Researcher: The target is a Sphingomonas DUF2059 domain-containing protein: MKALLLLTATLLGATPALAQAPVAPAAAVQPVDPARLALAEKTVVVLVPEGVYLRLMQKQFPAMMDAMVANMDVAMPGGREKARAADPAFDERLRIMSRVMGEEMGPLMARMEPSLRIGMARALARRFDTRQLGDLNAFFATSSGKAFGEQFISLFADPEIMGEMMKAMPMMMQEMPRIMKKVEAATAHLPKPPKPKGEDE

The starting design is an 84-residue minibinder: SDDDDLAIDTFWDYLFYNNRMYFFLMFFPFFVAEASSEAEEAAEEGDFEKAEEVLEKAEDFLQKELEIIQKMHEKVQKKLKKKQ

Folding the sequences together gives this model.
Amino acid sequence: MKALLLLTATLLGATPALAQAPVAPAAAVQPVDPARLALAEKTVVVLVPEGVYLRLMQKQFPAMMDAMVANMDVAMPGGREKARAADPAFDERLRIMSRVMGEEMGPLMARMEPSLRIGMARALARRFDTRQLGDLNAFFATSSGKAFGEQFISLFADPEIMGEMMKAMPMMMQEMPRIMKKVEAATAHLPKPPKPKGEDE
Amino acid sequence: SDDDDLAIDTFWDYLFYNNRMYFFLMFFPFFVAEASSEAEEAAEEGDFEKAEEVLEKAEDFLQKELEIIQKMHEKVQKKLKKKQ
Repeated sequence: MKALLLLTATLLGATPALAQAPVAPAAAVQPVDPARLALAEKTVVVLVPEGVYLRLMQKQFPAMMDAMVANMDVAMPGGREKARAADPAFDERLRIMSRVMGEEMGPLMARMEPSLRIGMARALARRFDTRQLGDLNAFFATSSGKAFGEQFISLFADPEIMGEMMKAMPMMMQEMPRIMKKVEAATAHLPKPPKPKGEDE
Repeated sequence: SDDDDLAIDTFWDYLFYNNRMYFFLMFFPFFVAEASSEAEEAAEEGDFEKAEEVLEKAEDFLQKELEIIQKMHEKVQKKLKKKQ
């Protein structure tokens, strides 16, 4: 699973501090430029506005539940119809599940807003210079930029985007054992990694 | 009937799998961003032992979540294969 964290860090642009520690601890991590960080902080206020996850769960989650059920109709033709026939309360159970999930997940996701803003601001400040961040902030100040910013988080939860990601994930999970074998083979010449505390090895 | 019971169980298993996957995909970027930020902050302060600990805990959590999702996926696939 160390390959998964490395792949994840690469996809999100993060480099694990562990991979850099043996070289030179101070040289492995560069401070974020304060001028870039200040500009990036303005950007993330637009992209992750206060209350965005509560609104997401109120407005978008019902549509996402509908998409999940629609994917199940493809995987199990007639399965929903059979479930309705066998359980008179089936549709009401789905409705209650959707409501409770939305009501409980919204506040939990909202608690992540400050951490996401911090991480996103630092990521933007590392990737973009002050001119580029200035251009982004000028765009987000326009009516179109404000509209995009308010919908930014909801795009990642959009049923069409999440539906495509959910279609791809089973294939990725089926391939993971093969990929892990290739990682083991490619790293066989390296010293064994330290064991996590409390595990047998 | 047994076929009807299997169909209902398969439907709910698939829904639970899809819901687990959905929230995993939604939380995954936030979790990685937070763990990376915490590890970077510790490294900037020279506390490389803490930075390593943060990344190891994040890896362990992700491995456990992916294992749960893999088991749920396999359970659904076995049931779908029986129906076919």

Where do they meet?

Modeller: The binder's first helix lies against methionine-rich target helices, with salt bridges to target Arg122 and Arg126. Its second helix reaches target Pro170 and Met173. Every structure and binding outcome here is a computational prediction, not a measurement.

Researcher: Is the first trial, L25F with E56S, an upgrade?

Modeller: No, more of a predicted sidegrade, so the start remains the incumbent. Like leucine, Phe25 meets target Met162, Met165 and Met169, apparently gaining nothing from its ring. Binder position 56 has no lasting partner either way.

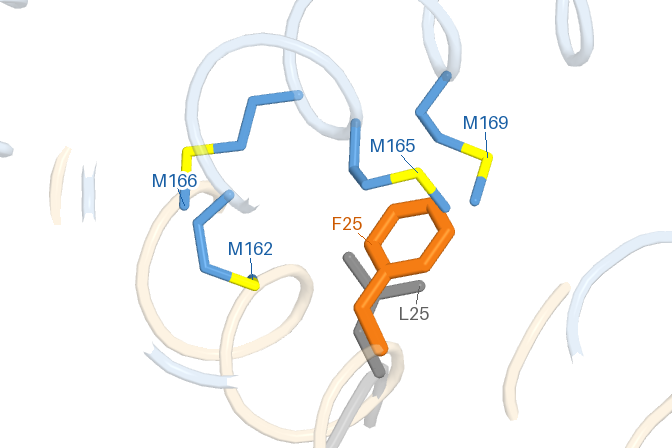
L25F beside target Met162, Met165 and Met169, with the old side chain gray, the new orange and target residues blue. Throughout, dashed lines are the polar contacts of just the one model drawn; only those that persist from model to model count as bonds in the text.

Researcher: How does the Y22F substitution alter the interaction?

Modeller: The predicted interaction is enhanced, making this the incumbent. The pose shifts, but the ring keeps target Phe61, Met64, Met68 and Met162. This greasy pocket probably offers tyrosine's hydroxyl little compensation for leaving water.

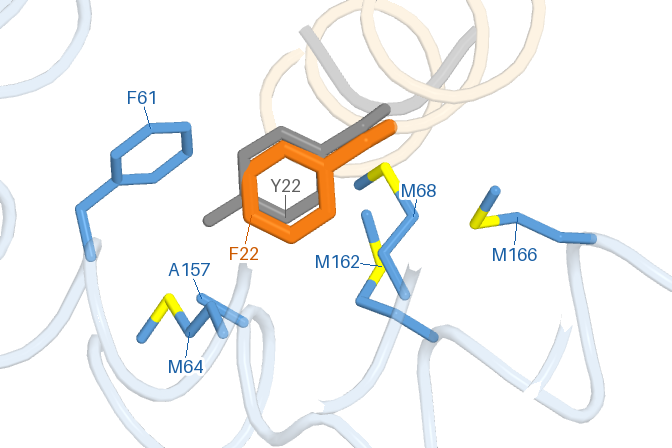
Y22F among target Phe61, Met64, Met68 and Met162.

Researcher: Is N18Q with F22L worth pursuing?

Modeller: No, it is predicted to bind worse. Gln18 loses target Met72, and Leu22 loses target Phe61. The missing aromatic pairing may matter, though neither substitution is isolated.

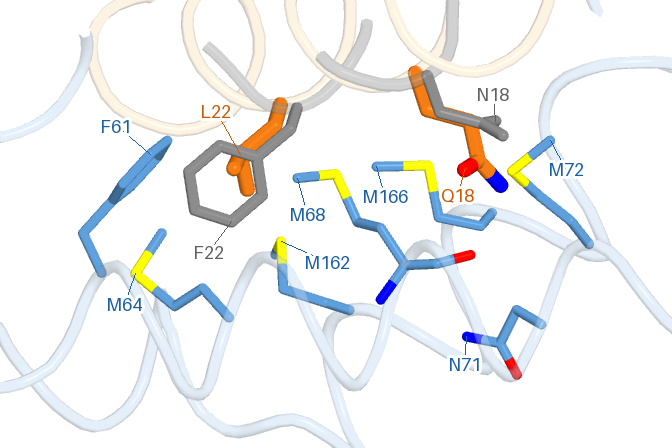
F22L and N18Q near target Phe61, Met68, Met72 and Met166.

Researcher: Could F31G with D60K give a tighter hold?

Modeller: No, a far looser predicted hold, with no reliable placement. In the incumbent, Phe31 rests against target Thr15, while Asp60 has no regular partner. Glycine removes the ring and may destabilize the helix, but the charge reversal could also contribute.

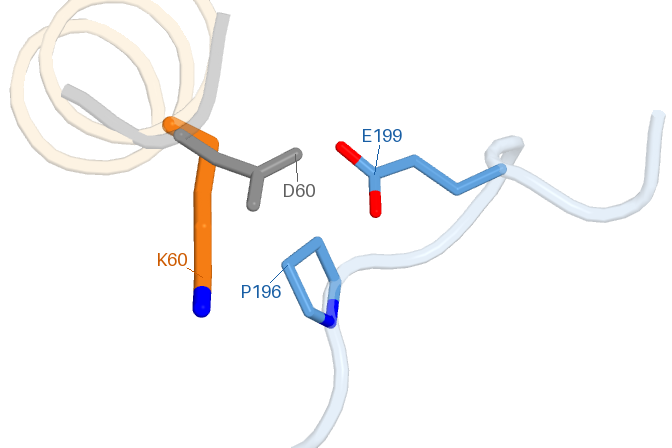
D60K with target Pro196 and Glu199.

Researcher: Stronger or weaker with E44D and L55Y?

Modeller: Neither; about equal in the predictions. Asp44 keeps the salt bridge to target Arg122 but loses Pro31. Binder position 55, previously unengaged, reaches target Leu4, Thr8 and Leu11 in a shifted pose. Added contact need not mean added affinity.

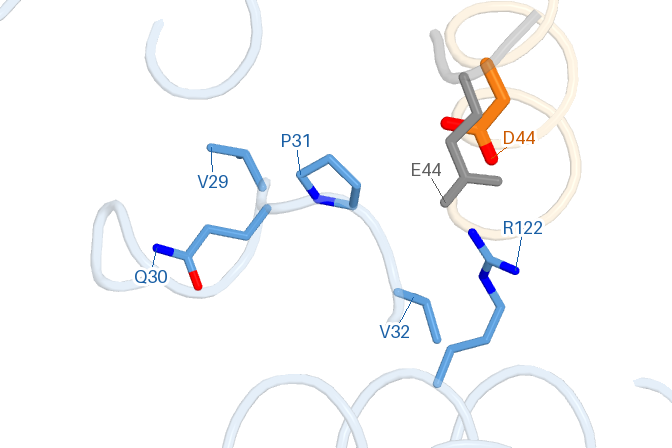
E44D near target Pro31 and Arg122.

Researcher: Is E65L an upgrade?

Modeller: No, a large predicted downgrade, leaving the binding pose uncertain. Binder Glu65 only grazes target Thr10, so its contacts don't explain this.

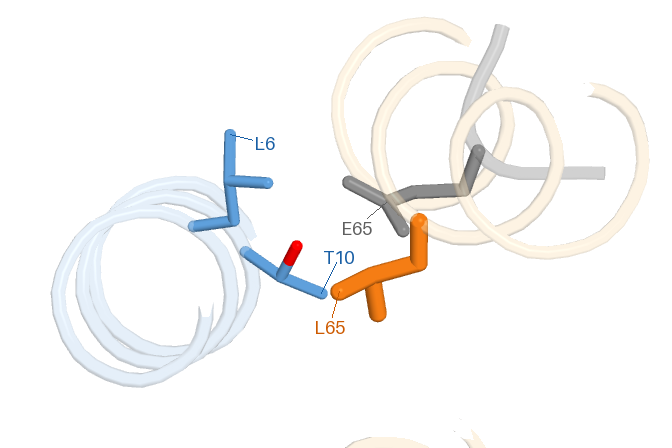
E65L laid onto the earlier design's pose, near target Leu6 and Thr10.

Researcher: What do S36F and F61Y do to the interaction?

Modeller: The computed interaction is diminished. Binder position 36 stays unengaged, while binder Tyr61 loses phenylalanine's contact with target Gly13. The pose also moves, obscuring the cause.

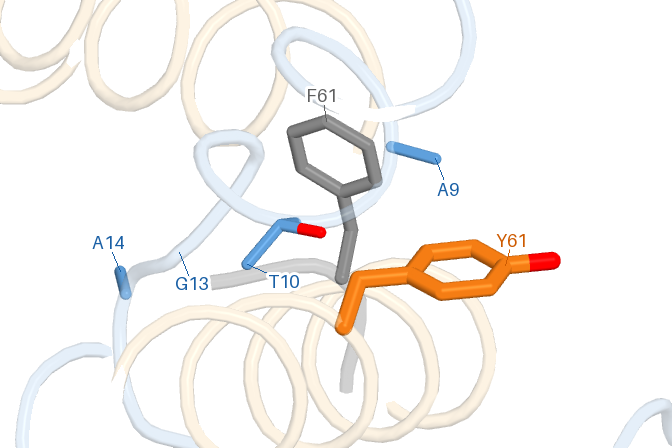
F61Y near target Thr10 and Gly13.

Researcher: Is the N19L and S37N variant worth pursuing?

Modeller: Yes, it is predicted to bind better and becomes the incumbent. Asn19 meets only target Met68; Leu19 adds Met65 and Met97, plausibly suiting those nonpolar surroundings better than an amide. Ser37 merely brushes the target, whereas Asn37 hydrogen-bonds to the backbone of target Ser115 and lies against Ile118. Either substitution, or both, could be responsible.

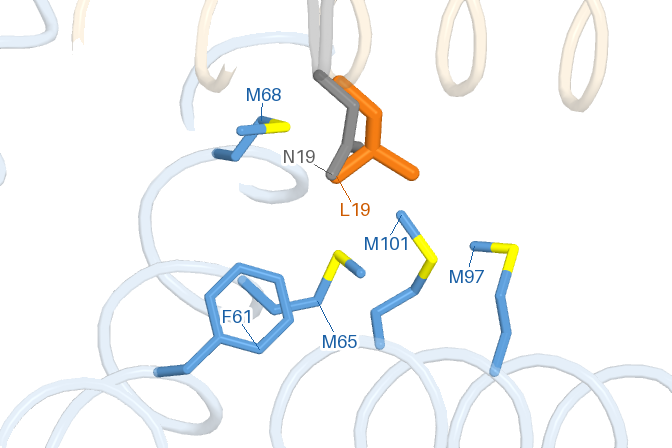
N19L among target Met65, Met68 and Met97.

Researcher: Could F22V with E49W tighten the hold?

Modeller: No, the modelled hold is looser. Val22 loses target Phe61 and Met64. Trp49 spreads over target Lys195, Pro196 and Lys197, where glutamate only skims Lys197, yet this apparently cannot offset shrinking binder position 22.

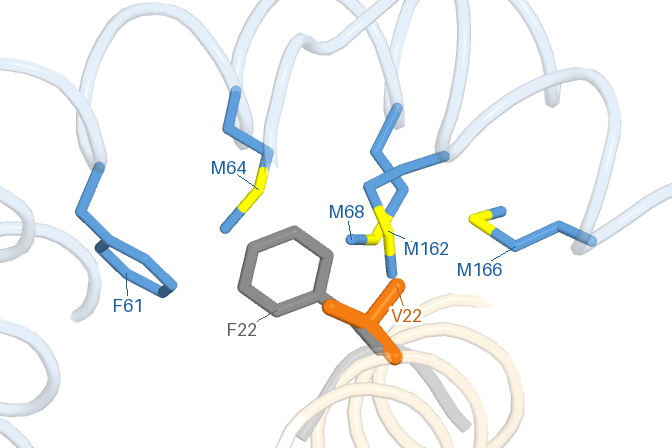
F22V with target Phe61, Met64 and Met68.

Researcher: Is binding stronger or weaker with Y14E and Q70K?

Modeller: Neither; predicted binding is about equal. Glu14 keeps target Met72 and Met76 but drops Ala75, and Lys70 lets go of target Met173. Those lost contacts seem dispensable.

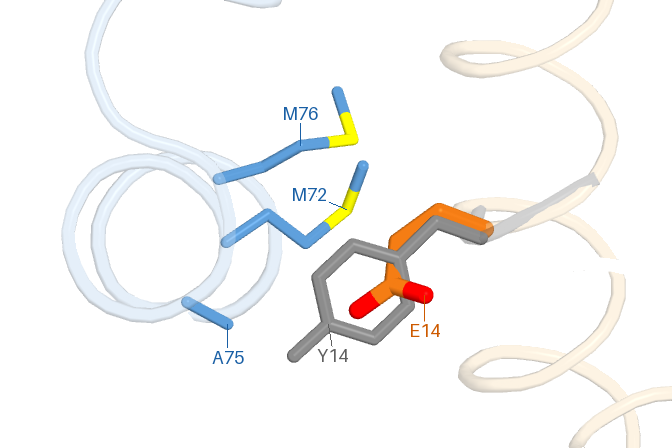
Y14E beside target Met72, Ala75 and Met76.

Researcher: Does E34Y with A43S count as an upgrade?

Modeller: No, a predicted downgrade. Tyr34 presses against target Ser115, which glutamate only brushes, and Ser43 newly grazes target Val29. The pose shifts and binder Asn37 loses its hydrogen bond to target Ser115, a possible cause.

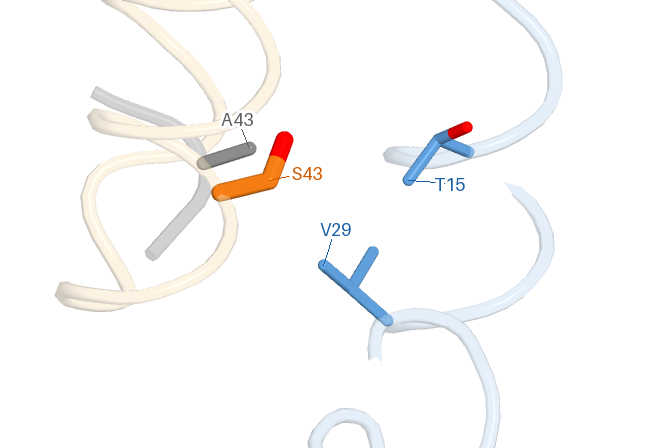
A43S with target Thr15 and Val29.

Researcher: How do N18Y and M26F alter the interaction?

Modeller: It is diminished in the predictions. Tyr18 trades target Met68 for Met72, and Phe26 trades target Met162 for Leu56. The binder shifts, suggesting that at least one rigid ring fits poorly.

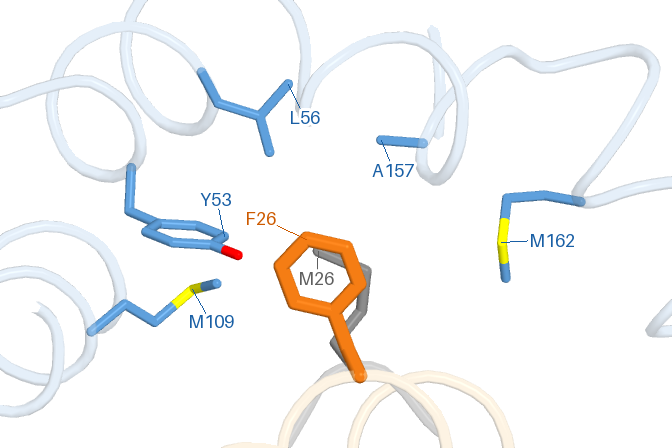
M26F among target Tyr53, Leu56, Met109 and Met162.

Researcher: Is I8L with K83L worth pursuing?

Modeller: Yes, it is expected to bind better and becomes the incumbent. Ile8 meets only target Ala86, while Leu8, branching farther from the backbone, also reaches Ala83, Asp87 and Phe90. Binder Leu83 just skims target Met76, but removes a positive charge near target Lys82. Better packing and reduced repulsion may both contribute.

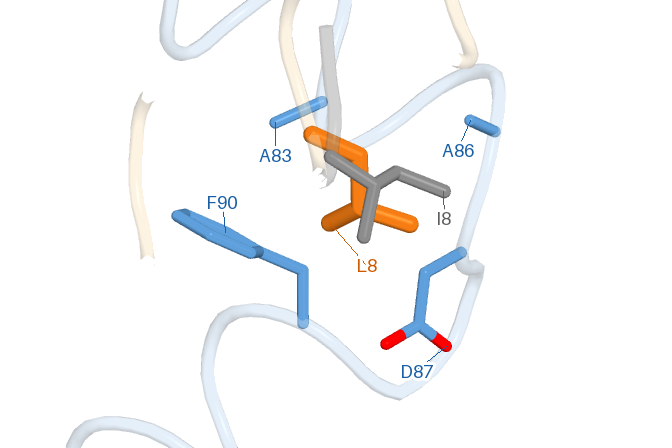
I8L beside target Ala83, Ala86, Asp87 and Phe90.

Researcher: Could L15V with P29I give a tighter hold?

Modeller: No, a looser predicted hold. Leu15 meets target Met65, Met72 and Met97; Val15 instead meets Met68 and Leu94 in an altered pose. Binder position 29 stays marginal, near target Leu116. Valine may be too short, though replacing proline could also reshape the helix.

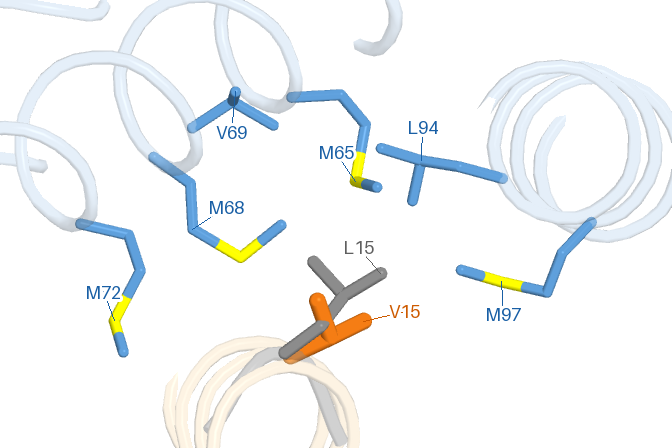
L15V among target Met65, Met72, Leu94 and Met97.

Researcher: Stronger or weaker with D5A?

Modeller: Neither; computed binding is about equal. Both side chains hardly reach target Ala86, so this charge seems unimportant.

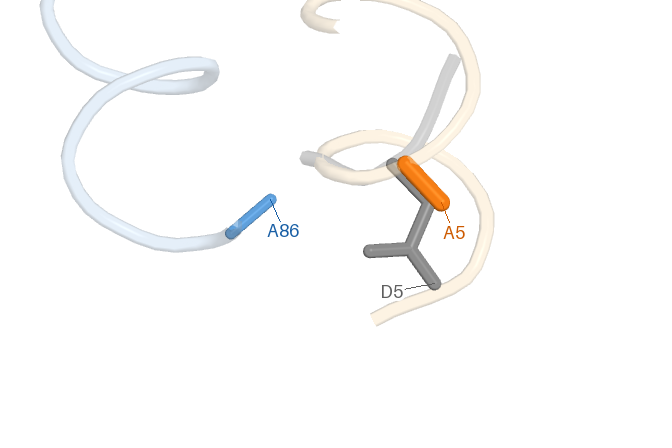
D5A beside target Ala86.

Researcher: Is F11D with F24R an upgrade?

Modeller: No, a severe predicted downgrade, without a trustworthy pose. The incumbent's Phe11 nestles among target Val69, Met72, Arg80, Phe90 and Leu94, while its Phe24 only grazes target Met169. Putting aspartate in that largely hydrophobic pocket is the likelier problem, although arginine may share the blame.

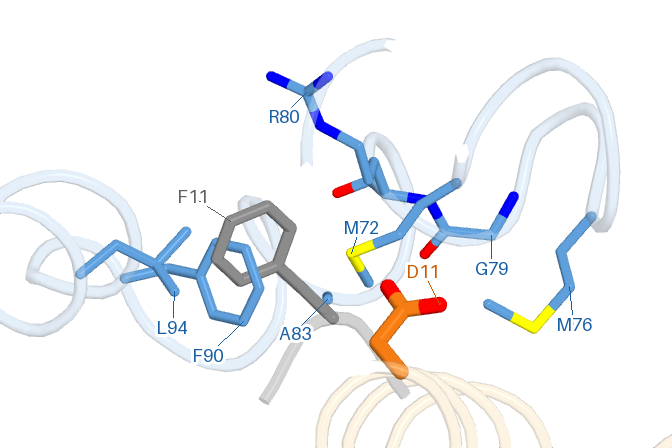
F11D with target Met72, Arg80, Phe90 and Leu94.

Researcher: How do E52A and E59I change the interaction?

Modeller: They leave the predicted interaction essentially unaltered, so the incumbent stays. Ala52 brushes target Ala21, where glutamate has no firm partner. Ile59 gives up packing and a backbone hydrogen bond with target Met1 and skims Gln20 instead, suggesting that bond contributes little.

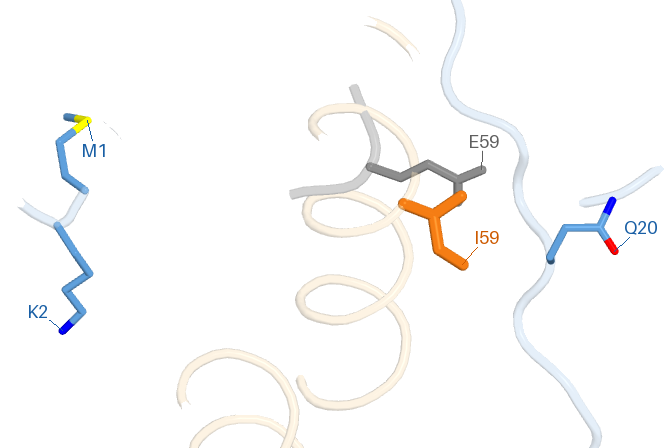
E59I near target Met1 and Gln20.

Researcher: Which design ranks best overall?

Modeller: The one carrying Y22F, N19L, S37N, I8L and K83L, predicted to bind far better than the start, with a confidently modelled interface: SDDDDLALDTFWDYLFYNLRMFFFLMFFPFFVAEASNEAEEAAEEGDFEKAEEVLEKAEDFLQKELEIIQKMHEKVQKKLKKLQ

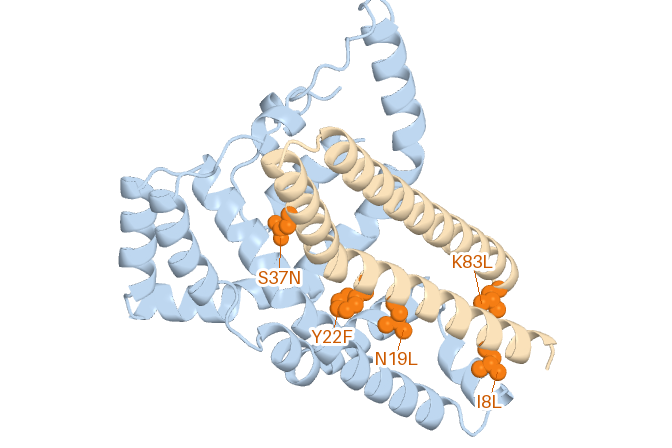
The final complex, with the target pale blue, the binder pale orange and side chains differing from the start as orange spheres.

Researcher: What does this target want from a binder?

Modeller: The predictions favor a long hydrophobic helix face against its methionines. The clearest preference is at binder position 22, where phenylalanine beats tyrosine and variants carrying leucine or valine fall behind. Paired substitutions suggest leucine at binder positions 8, 15 and 19, phenylalanine at 11 and flexible methionine at 26. Binder Trp12, Phe23, Phe27 and Phe30 extend that face, though no trial varies them.

Toward the edges, the predictions favor binder Asn37 bonding to the target backbone and an uncharged binder residue 83, given the nearby target Lys82. They disfavor variants that shrink or charge the hydrophobic core, enlarge binder Asn18, put glycine at binder position 31 or replace binder Glu65 with leucine. Extra aromatic bulk brings no dependable predicted gain.